The starting design was a nanobody (VHH) directed at large ribosomal subunit protein uL18 from Candidatus Berkelbacteria. All structures and binding outcomes described here were computed, and none was measured.

Target: MYQVPNRTTKRLARVRRIRAKLQGTAMRPRLSVHRSLTTLSAQLINDELGQTILAADSRGLTGKPVEKATLLGKKLADLAKTAGVAQIVFDRRGYKYHGQISSLATALRANGLEF

Starting design: QVQLVESGGGLVQAGDSLRLSCAASGRIDDGFLVAWFRQAPGKEREFVAAIRWSRGRTYYADSVRGRFTISKDNAKNTVNLRMNSLKSEDTAIYYCAAIEVPFNFFIFGAKFFKYWGQGTQVTVSS

The two are predicted to dock like this:
Amino acid sequence: MYQVPNRTTKRLARVRRIRAKLQGTAMRPRLSVHRSLTTLSAQLINDELGQTILAADSRGLTGKPVEKATLLGKKLADLAKTAGVAQIVFDRRGYKYHGQISSLATALRANGLEF
Amino acid sequence: QVQLVESGGGLVQAGDSLRLSCAASGRIDDGFLVAWFRQAPGKEREFVAAIRWSRGRTYYADSVRGRFTISKDNAKNTVNLRMNSLKSEDTAIYYCAAIEVPFNFFIFGAKFFKYWGQGTQVTVSS
Repeated sequence: MYQVPNRTTKRLARVRRIRAKLQGTAMRPRLSVHRSLTTLSAQLINDELGQTILAADSRGLTGKPVEKATLLGKKLADLAKTAGVAQIVFDRRGYKYHGQISSLATALRANGLEF
Repeated sequence: QVQLVESGGGLVQAGDSLRLSCAASGRIDDGFLVAWFRQAPGKEREFVAAIRWSRGRTYYADSVRGRFTISKDNAKNTVNLRMNSLKSEDTAIYYCAAIEVPFNFFIFGAKFFKYWGQGTQVTVSS
């Protein structure tokens, strides 16, 4: 199998370092968010096992997008706490920390999650 | 408040099919997510498949997608797992589990589930 040149190897090392900082565990899972034009979704992930622990989205919720994000965050935090999860890695996946994303994060913190 | 009883396990040969059933007693309604988990010897319980009671939305683990089918029967208050093309790595104790969560949530982690059955053994021989 062909080996990749040195410049590519340096980039892969940088990518691994960044991913290690954002890697979720069973005790501190990663909350990965995704936003479309109509839907905000989130997944709670244990990267050590490659397992999604839960998934949720804003479909069927009523209200403005930021209100839906707040409702989603409240319920995500409640469920995480019942499963003994107090800490998360918040992975906004390059979305600006604004609008729906910041409303989700605020609701998660207000309902007891640390990140 | 909800009791779950699994049935349909047994010893089969690779390539065979088997149908598991999970009978629920007590109230199961639109707020429930019902799932199958399995635990092989020496391993942690792993998610297999889940179904929303309300709208029948389903989700499958990658290892079983295309081979297993989860379905529900409202009249009998049961959830079924049809397992086709069984492999030796499907050998495990299969557990039925349930939790009441909003319809827009899917739960894959065993530690979230509140109600559990006692399990039924599935053994797939080569």

Residues are numbered sequentially along each chain, without an antibody scheme. The binder sat on the target through CDR3, whose N104, F106, F108 and G109 made backbone hydrogen bonds along the target strand from I53 to D57. Binder F105 and F112 bridged that strand and the helix bearing K75, L79 and A83. Each mutant was compared with its parent, the best design up to that point.

G to A at position 109 had a clear predicted consequence for complex formation: a large loss. Binder G109 had hydrogen-bonded to the backbone of target I53, and the mutant had no reliable pose. Even a methyl group may crowd this spot or restrict a backbone shape that glycine adopts easily.

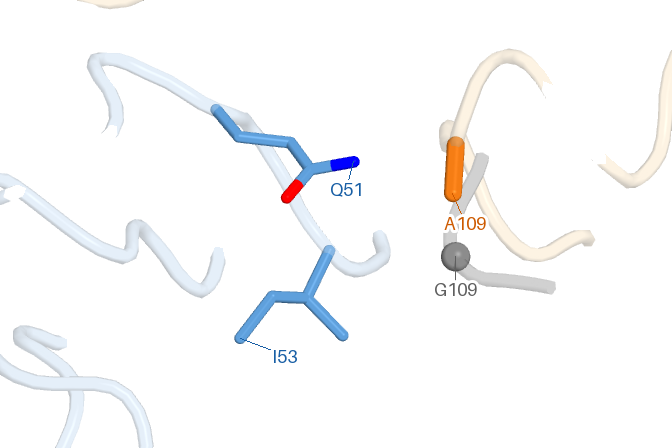
G to A at position 109 near target Q51 and I53, with the old side chain gray, the new one orange and target residues blue. Dashes in these pictures mark polar contacts in a single prediction; the text follows the consensus of the predictions, so the two can differ.

F to D at position 105, with F to M at position 112, was predicted to strongly disfavor complex formation. F105 had lain against target A56, L72, K75, L76 and L79, and F112 against I53, L54, L79 and A83. Burying a carboxylate among leucines is probably costly, though the methionine may also have contributed.

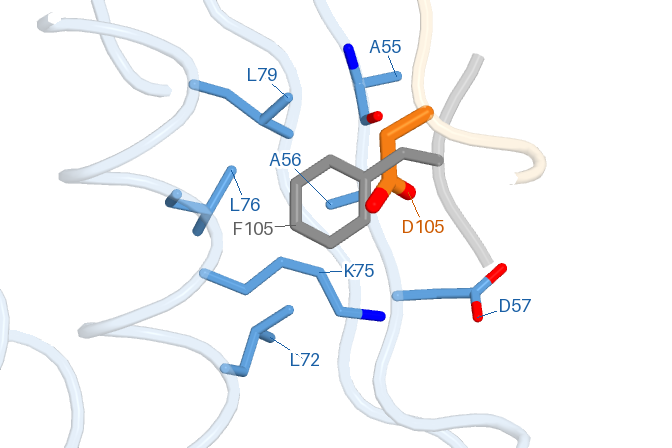
F to D at position 105 beside target A56, L72, K75, L76 and L79.

With I to G at position 107 and F to Y at position 108, predicted engagement of the target was far worse than the parent's. I107 had touched target L54, while F108 covered T52 through A55. Glycine removes a nonpolar side chain and loosens the backbone, but this pair alone could not assign the loss.

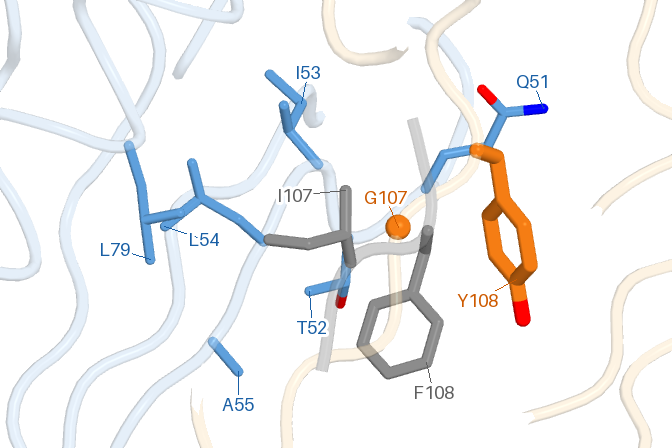
F to Y at position 108 and I to G at position 107, with target T52 through A55 and L79.

Making only F to Y at position 108 left predicted binding about equal to the parent's. Tyrosine kept the backbone bond to target I53 and the packing against T52, I53 and L54, losing the A55 contact. The hydroxyl seemed tolerated, which implicated glycine in the preceding loss. The mutation was not kept.

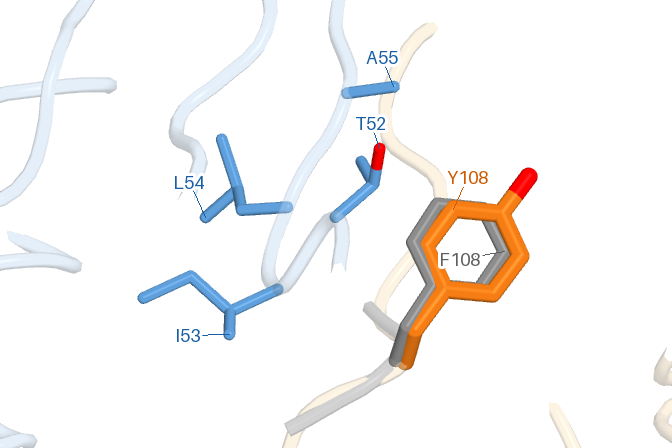
F to Y at position 108 against target T52, I53, L54 and A55.

F to Y at position 108 and G to R at position 109 brought a large predicted loss, and no dependable pose emerged. Since tyrosine alone had been neutral, arginine was the likely cause, placing bulk where the binder's backbone had met target I53.

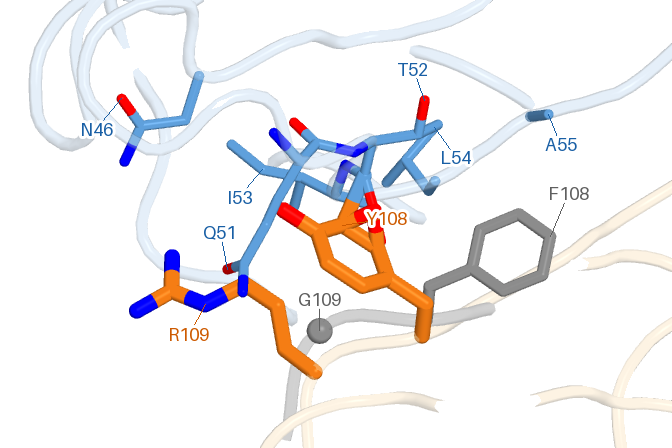
F to Y at position 108 and G to R at position 109, near target N46 and Q51 through A55.

I to R at position 107, with F to G at position 108, strongly disfavored the modelled complex. One mutation put charge where isoleucine had met target L54, and the other removed the ring covering the strand. Either could have undermined this nonpolar patch.

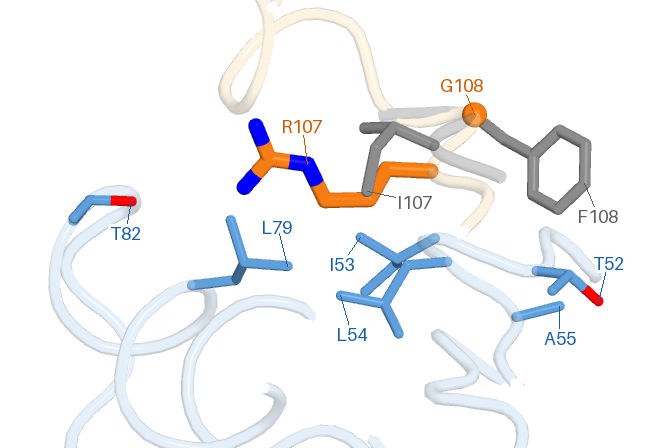
I to R at position 107 and F to G at position 108, overlaid on the parent's pose with target T52 through A55, L79 and T82.

With F to Y at position 106 and F to H at position 112, the target was predicted to be engaged worse than by the parent. F106 had bonded to target A55 through its backbone, which tyrosine could also do in principle. The more polar histidine may have suited target I53, L54 and L79 poorly, but it was not tested alone.

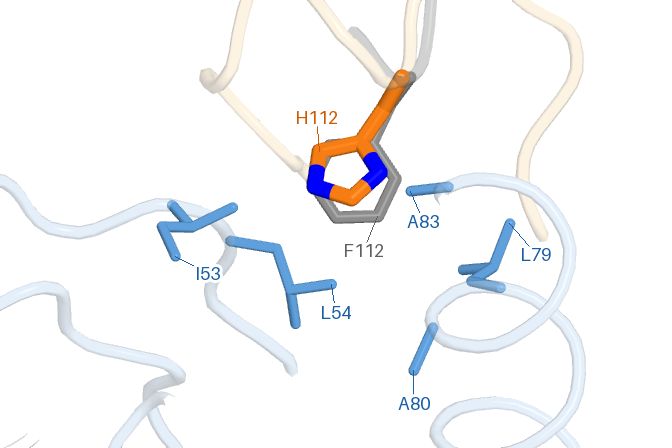
F to H at position 112, overlaid on the parent's pose among target I53, L54, L79 and A83.

Swapping F to H at position 103 and F to D at position 108 gave a much weaker predicted binder. F103 had rested on target R59 and G60. Aspartate seemed a poor substitute for the ring over T52 through A55, although the two effects were not separated.

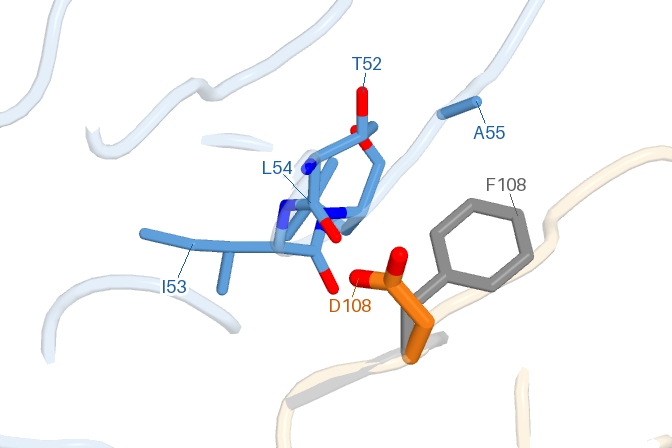
F to D at position 108, overlaid on the parent's pose beside target T52 through A55.

N to I at position 104 produced a large predicted loss. N104 had hydrogen-bonded to the backbone of target D57 through both its main chain and its side chain. Isoleucine lacks the amide, which probably helped anchor this end of the strand pairing.

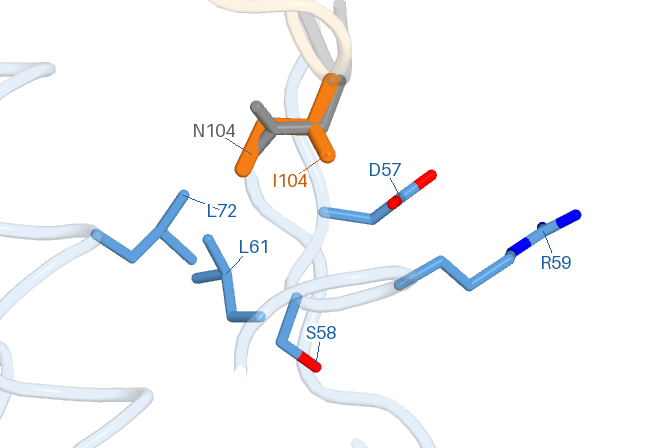
N to I at position 104, overlaid on the parent's pose near target D57, S58 and R59.

P to S at position 102 was predicted to disfavor complex formation strongly. Proline had leaned on target K75, and the mutant could not be placed with confidence. Beyond that contact, the rigid ring may have held CDR3 in shape.

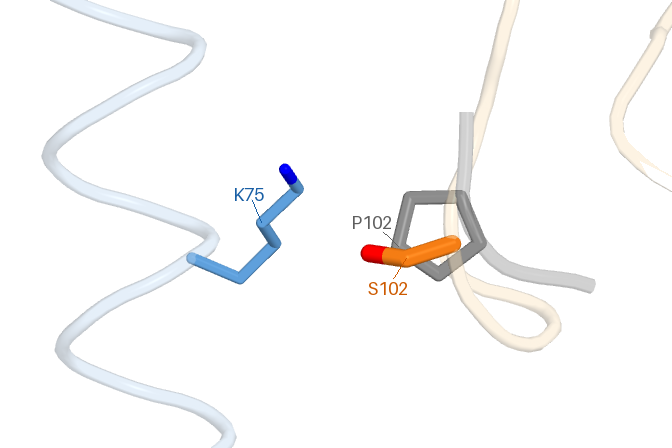
P to S at position 102, overlaid on the parent's pose next to target K75.

With F to L at position 103 and G to R at position 109, modelled engagement was worse than the parent's. Leucine replaced the ring on target R59 and G60, and arginine replaced the glycine at I53. The result fitted the earlier losses at 109, though leucine's share was unknown.

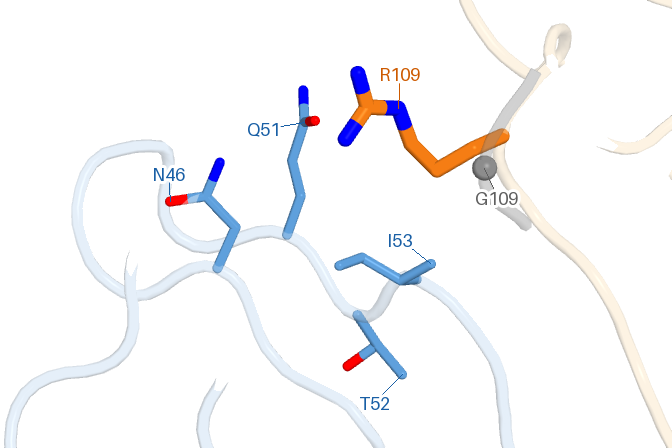
G to R at position 109 near target N46, Q51, T52 and I53.

Swapping V to T at position 101 and F to L at position 105 made predicted binding much weaker. V101 had only grazed target L79, whereas F105 had sat between strand and helix. Both mutations were fairly conservative, and the contacts did not explain so large a drop.

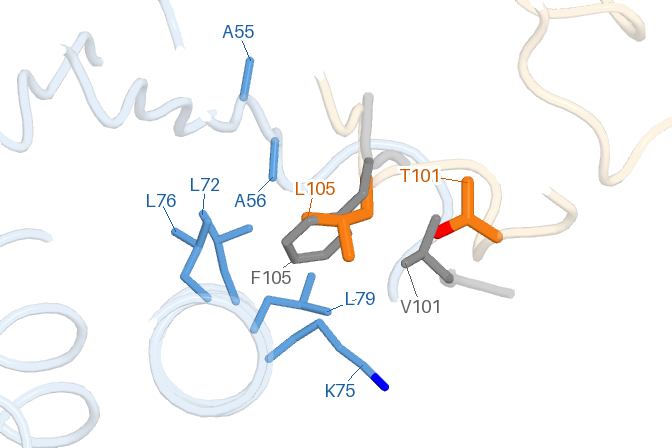
F to L at position 105 and V to T at position 101, with target A56, L72, K75, L76 and L79.

P to L at position 102 and K to V at position 111 led to a large predicted loss. The old residues had touched target K75 and A83, respectively. Because replacing proline alone had already been costly, that mutation could have sufficed, leaving valine's effect open.

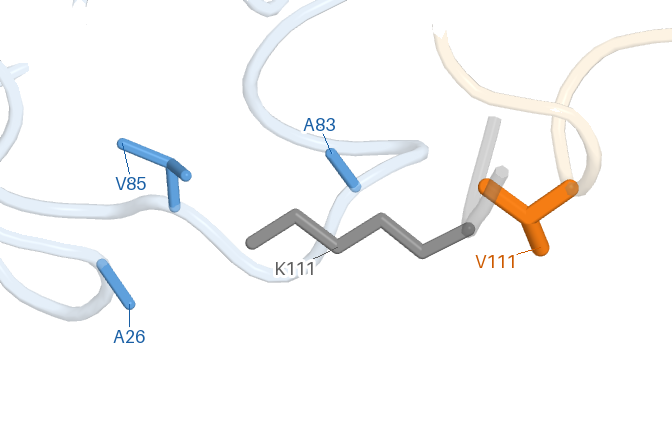
K to V at position 111 near target A26, A83 and V85.

G to D at position 109, with F to M at position 112, strongly disfavored the computed complex. Aspartate added size and charge beside target I53, while methionine replaced the ring between L54 and L79. The lost glycine offered a sufficient explanation, so little was learned about methionine.

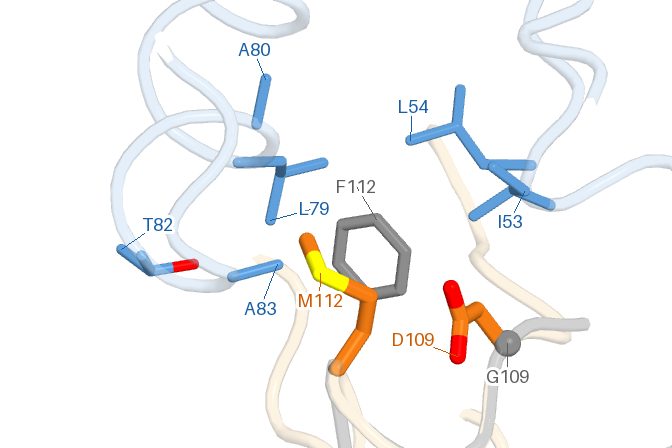
F to M at position 112 and G to D at position 109, overlaid on the parent's pose with target I53, L54, L79 and A83.

With I to L at position 107 and K to V at position 111, the target was predicted to be engaged far better, and this mutant became the parent. L107 packed against target L79 instead of L54, and V111 kept the A83 contact without lysine's charge. Binder F112 traded L54 for T82, binder R57 in CDR2 gained a salt bridge to target D57, and G109 lost its bond to I53. Better nonpolar packing on the helix may explain the gain, but neither mutation could be credited individually.

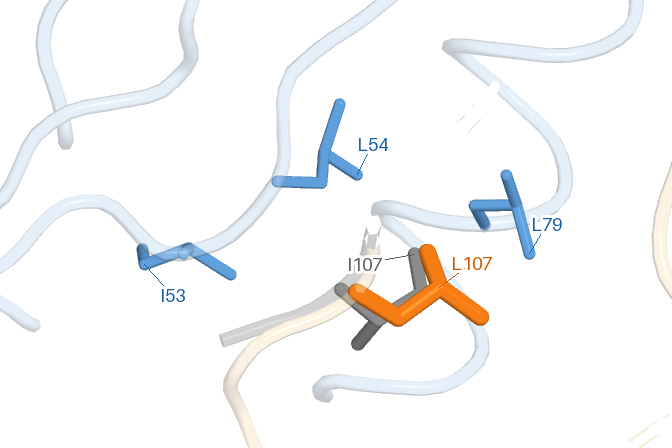
I to L at position 107 with target I53, L54 and L79.

Swapping F to W at position 105 and G to P at position 109 gave a far weaker predicted binder, with no reliable pose. Tryptophan may have been too large between target A56 and the helix. Proline, which constrains the backbone and lacks an amide hydrogen, replaced a glycine that now only brushed I53.

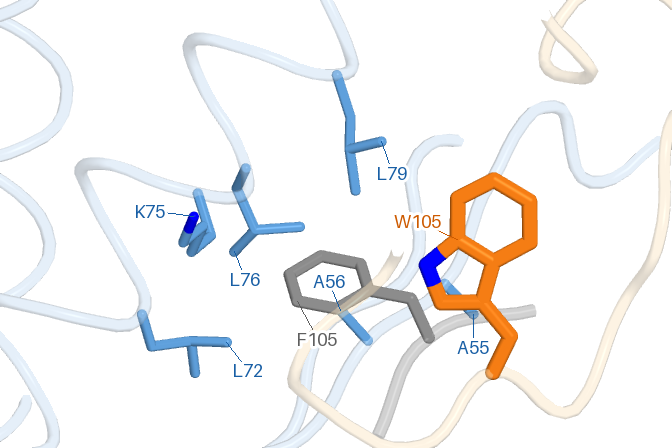
F to W at position 105 among target A56, L72, K75, L76 and L79.

F to E at position 103 and F to V at position 106 yielded a predicted gain, and both were carried forward. E103 gave up target R59 and G60 and made no lasting contact. V106 kept the backbone bond to A55 and also packed against it. Binder F112 regained L54, while F108 lost A55 and the R57 salt bridge disappeared. Valine's preference for strands may have helped, though it was not isolated.

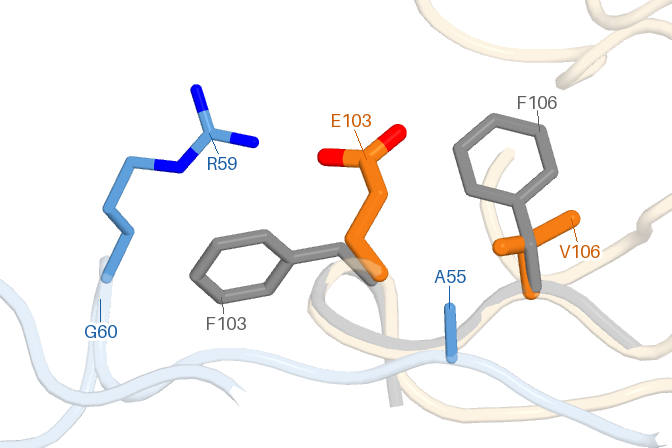
F to V at position 106 and F to E at position 103, with target A55, R59 and G60.

F to I at position 105 was predicted to favor complex formation and was kept. Isoleucine retained target K75 and L79 but gave up A56, L72 and L76. Binder N104 gained packing against D57, and P102 left K75. The smaller side chain may have let the loop settle on the strand, but the contacts did not explain why the earlier leucine, paired with T101 in another parent, had fared so differently.

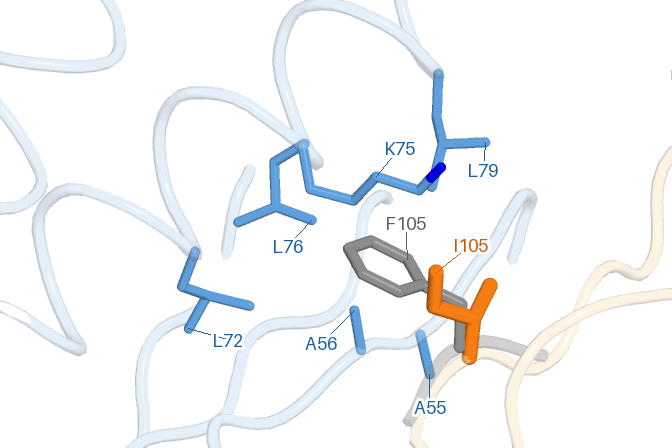
F to I at position 105 beside target A56, L72, K75, L76 and L79.

That mutant was the best design overall, carrying E103, I105, V106, L107 and V111. It was predicted to bind far better than the start, with a confidently modelled interface that again included the G109 bond to target I53.

Final design: QVQLVESGGGLVQAGDSLRLSCAASGRIDDGFLVAWFRQAPGKEREFVAAIRWSRGRTYYADSVRGRFTISKDNAKNTVNLRMNSLKSEDTAIYYCAAIEVPENIVLFGAVFFKYWGQGTQVTVSS

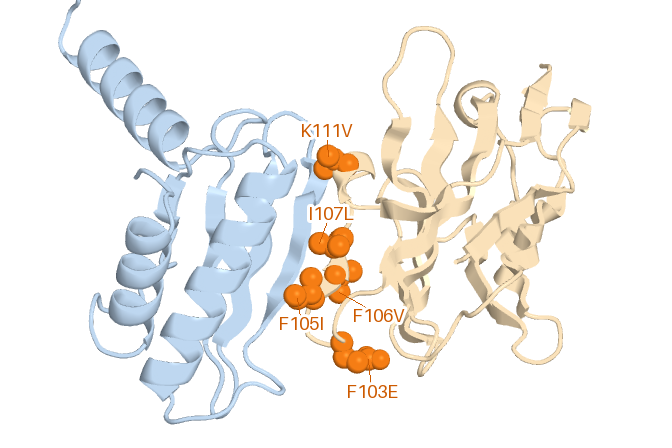
The whole final complex, with the target pale blue, the binder pale orange and side chains differing from the start as orange spheres.

The predictions favored a CDR3 that paired with the target's strand at I53, A55 and D57 and laid nonpolar side chains against the neighboring helix. Along the strand, they favored asparagine at binder position 104, phenylalanine or tyrosine at 108 and glycine at 109, with valine at 106 as part of a successful pair. Toward the helix, they favored I105 on K75 and L79, L107 on L79, V111 on A83, and F112 reaching from I53 and L54 to L79, T82 and A83. Position 103 needed no ring, and the salt bridge from binder R57 was dispensable, with that arginine ending up near the like charge of target R59.

The predictions argued against replacing P102, N104 or G109. Charge at 105, 107 or 108, glycine at 107 or 108, and replacements for F112 also appeared only in weaker mutants, although always alongside another mutation.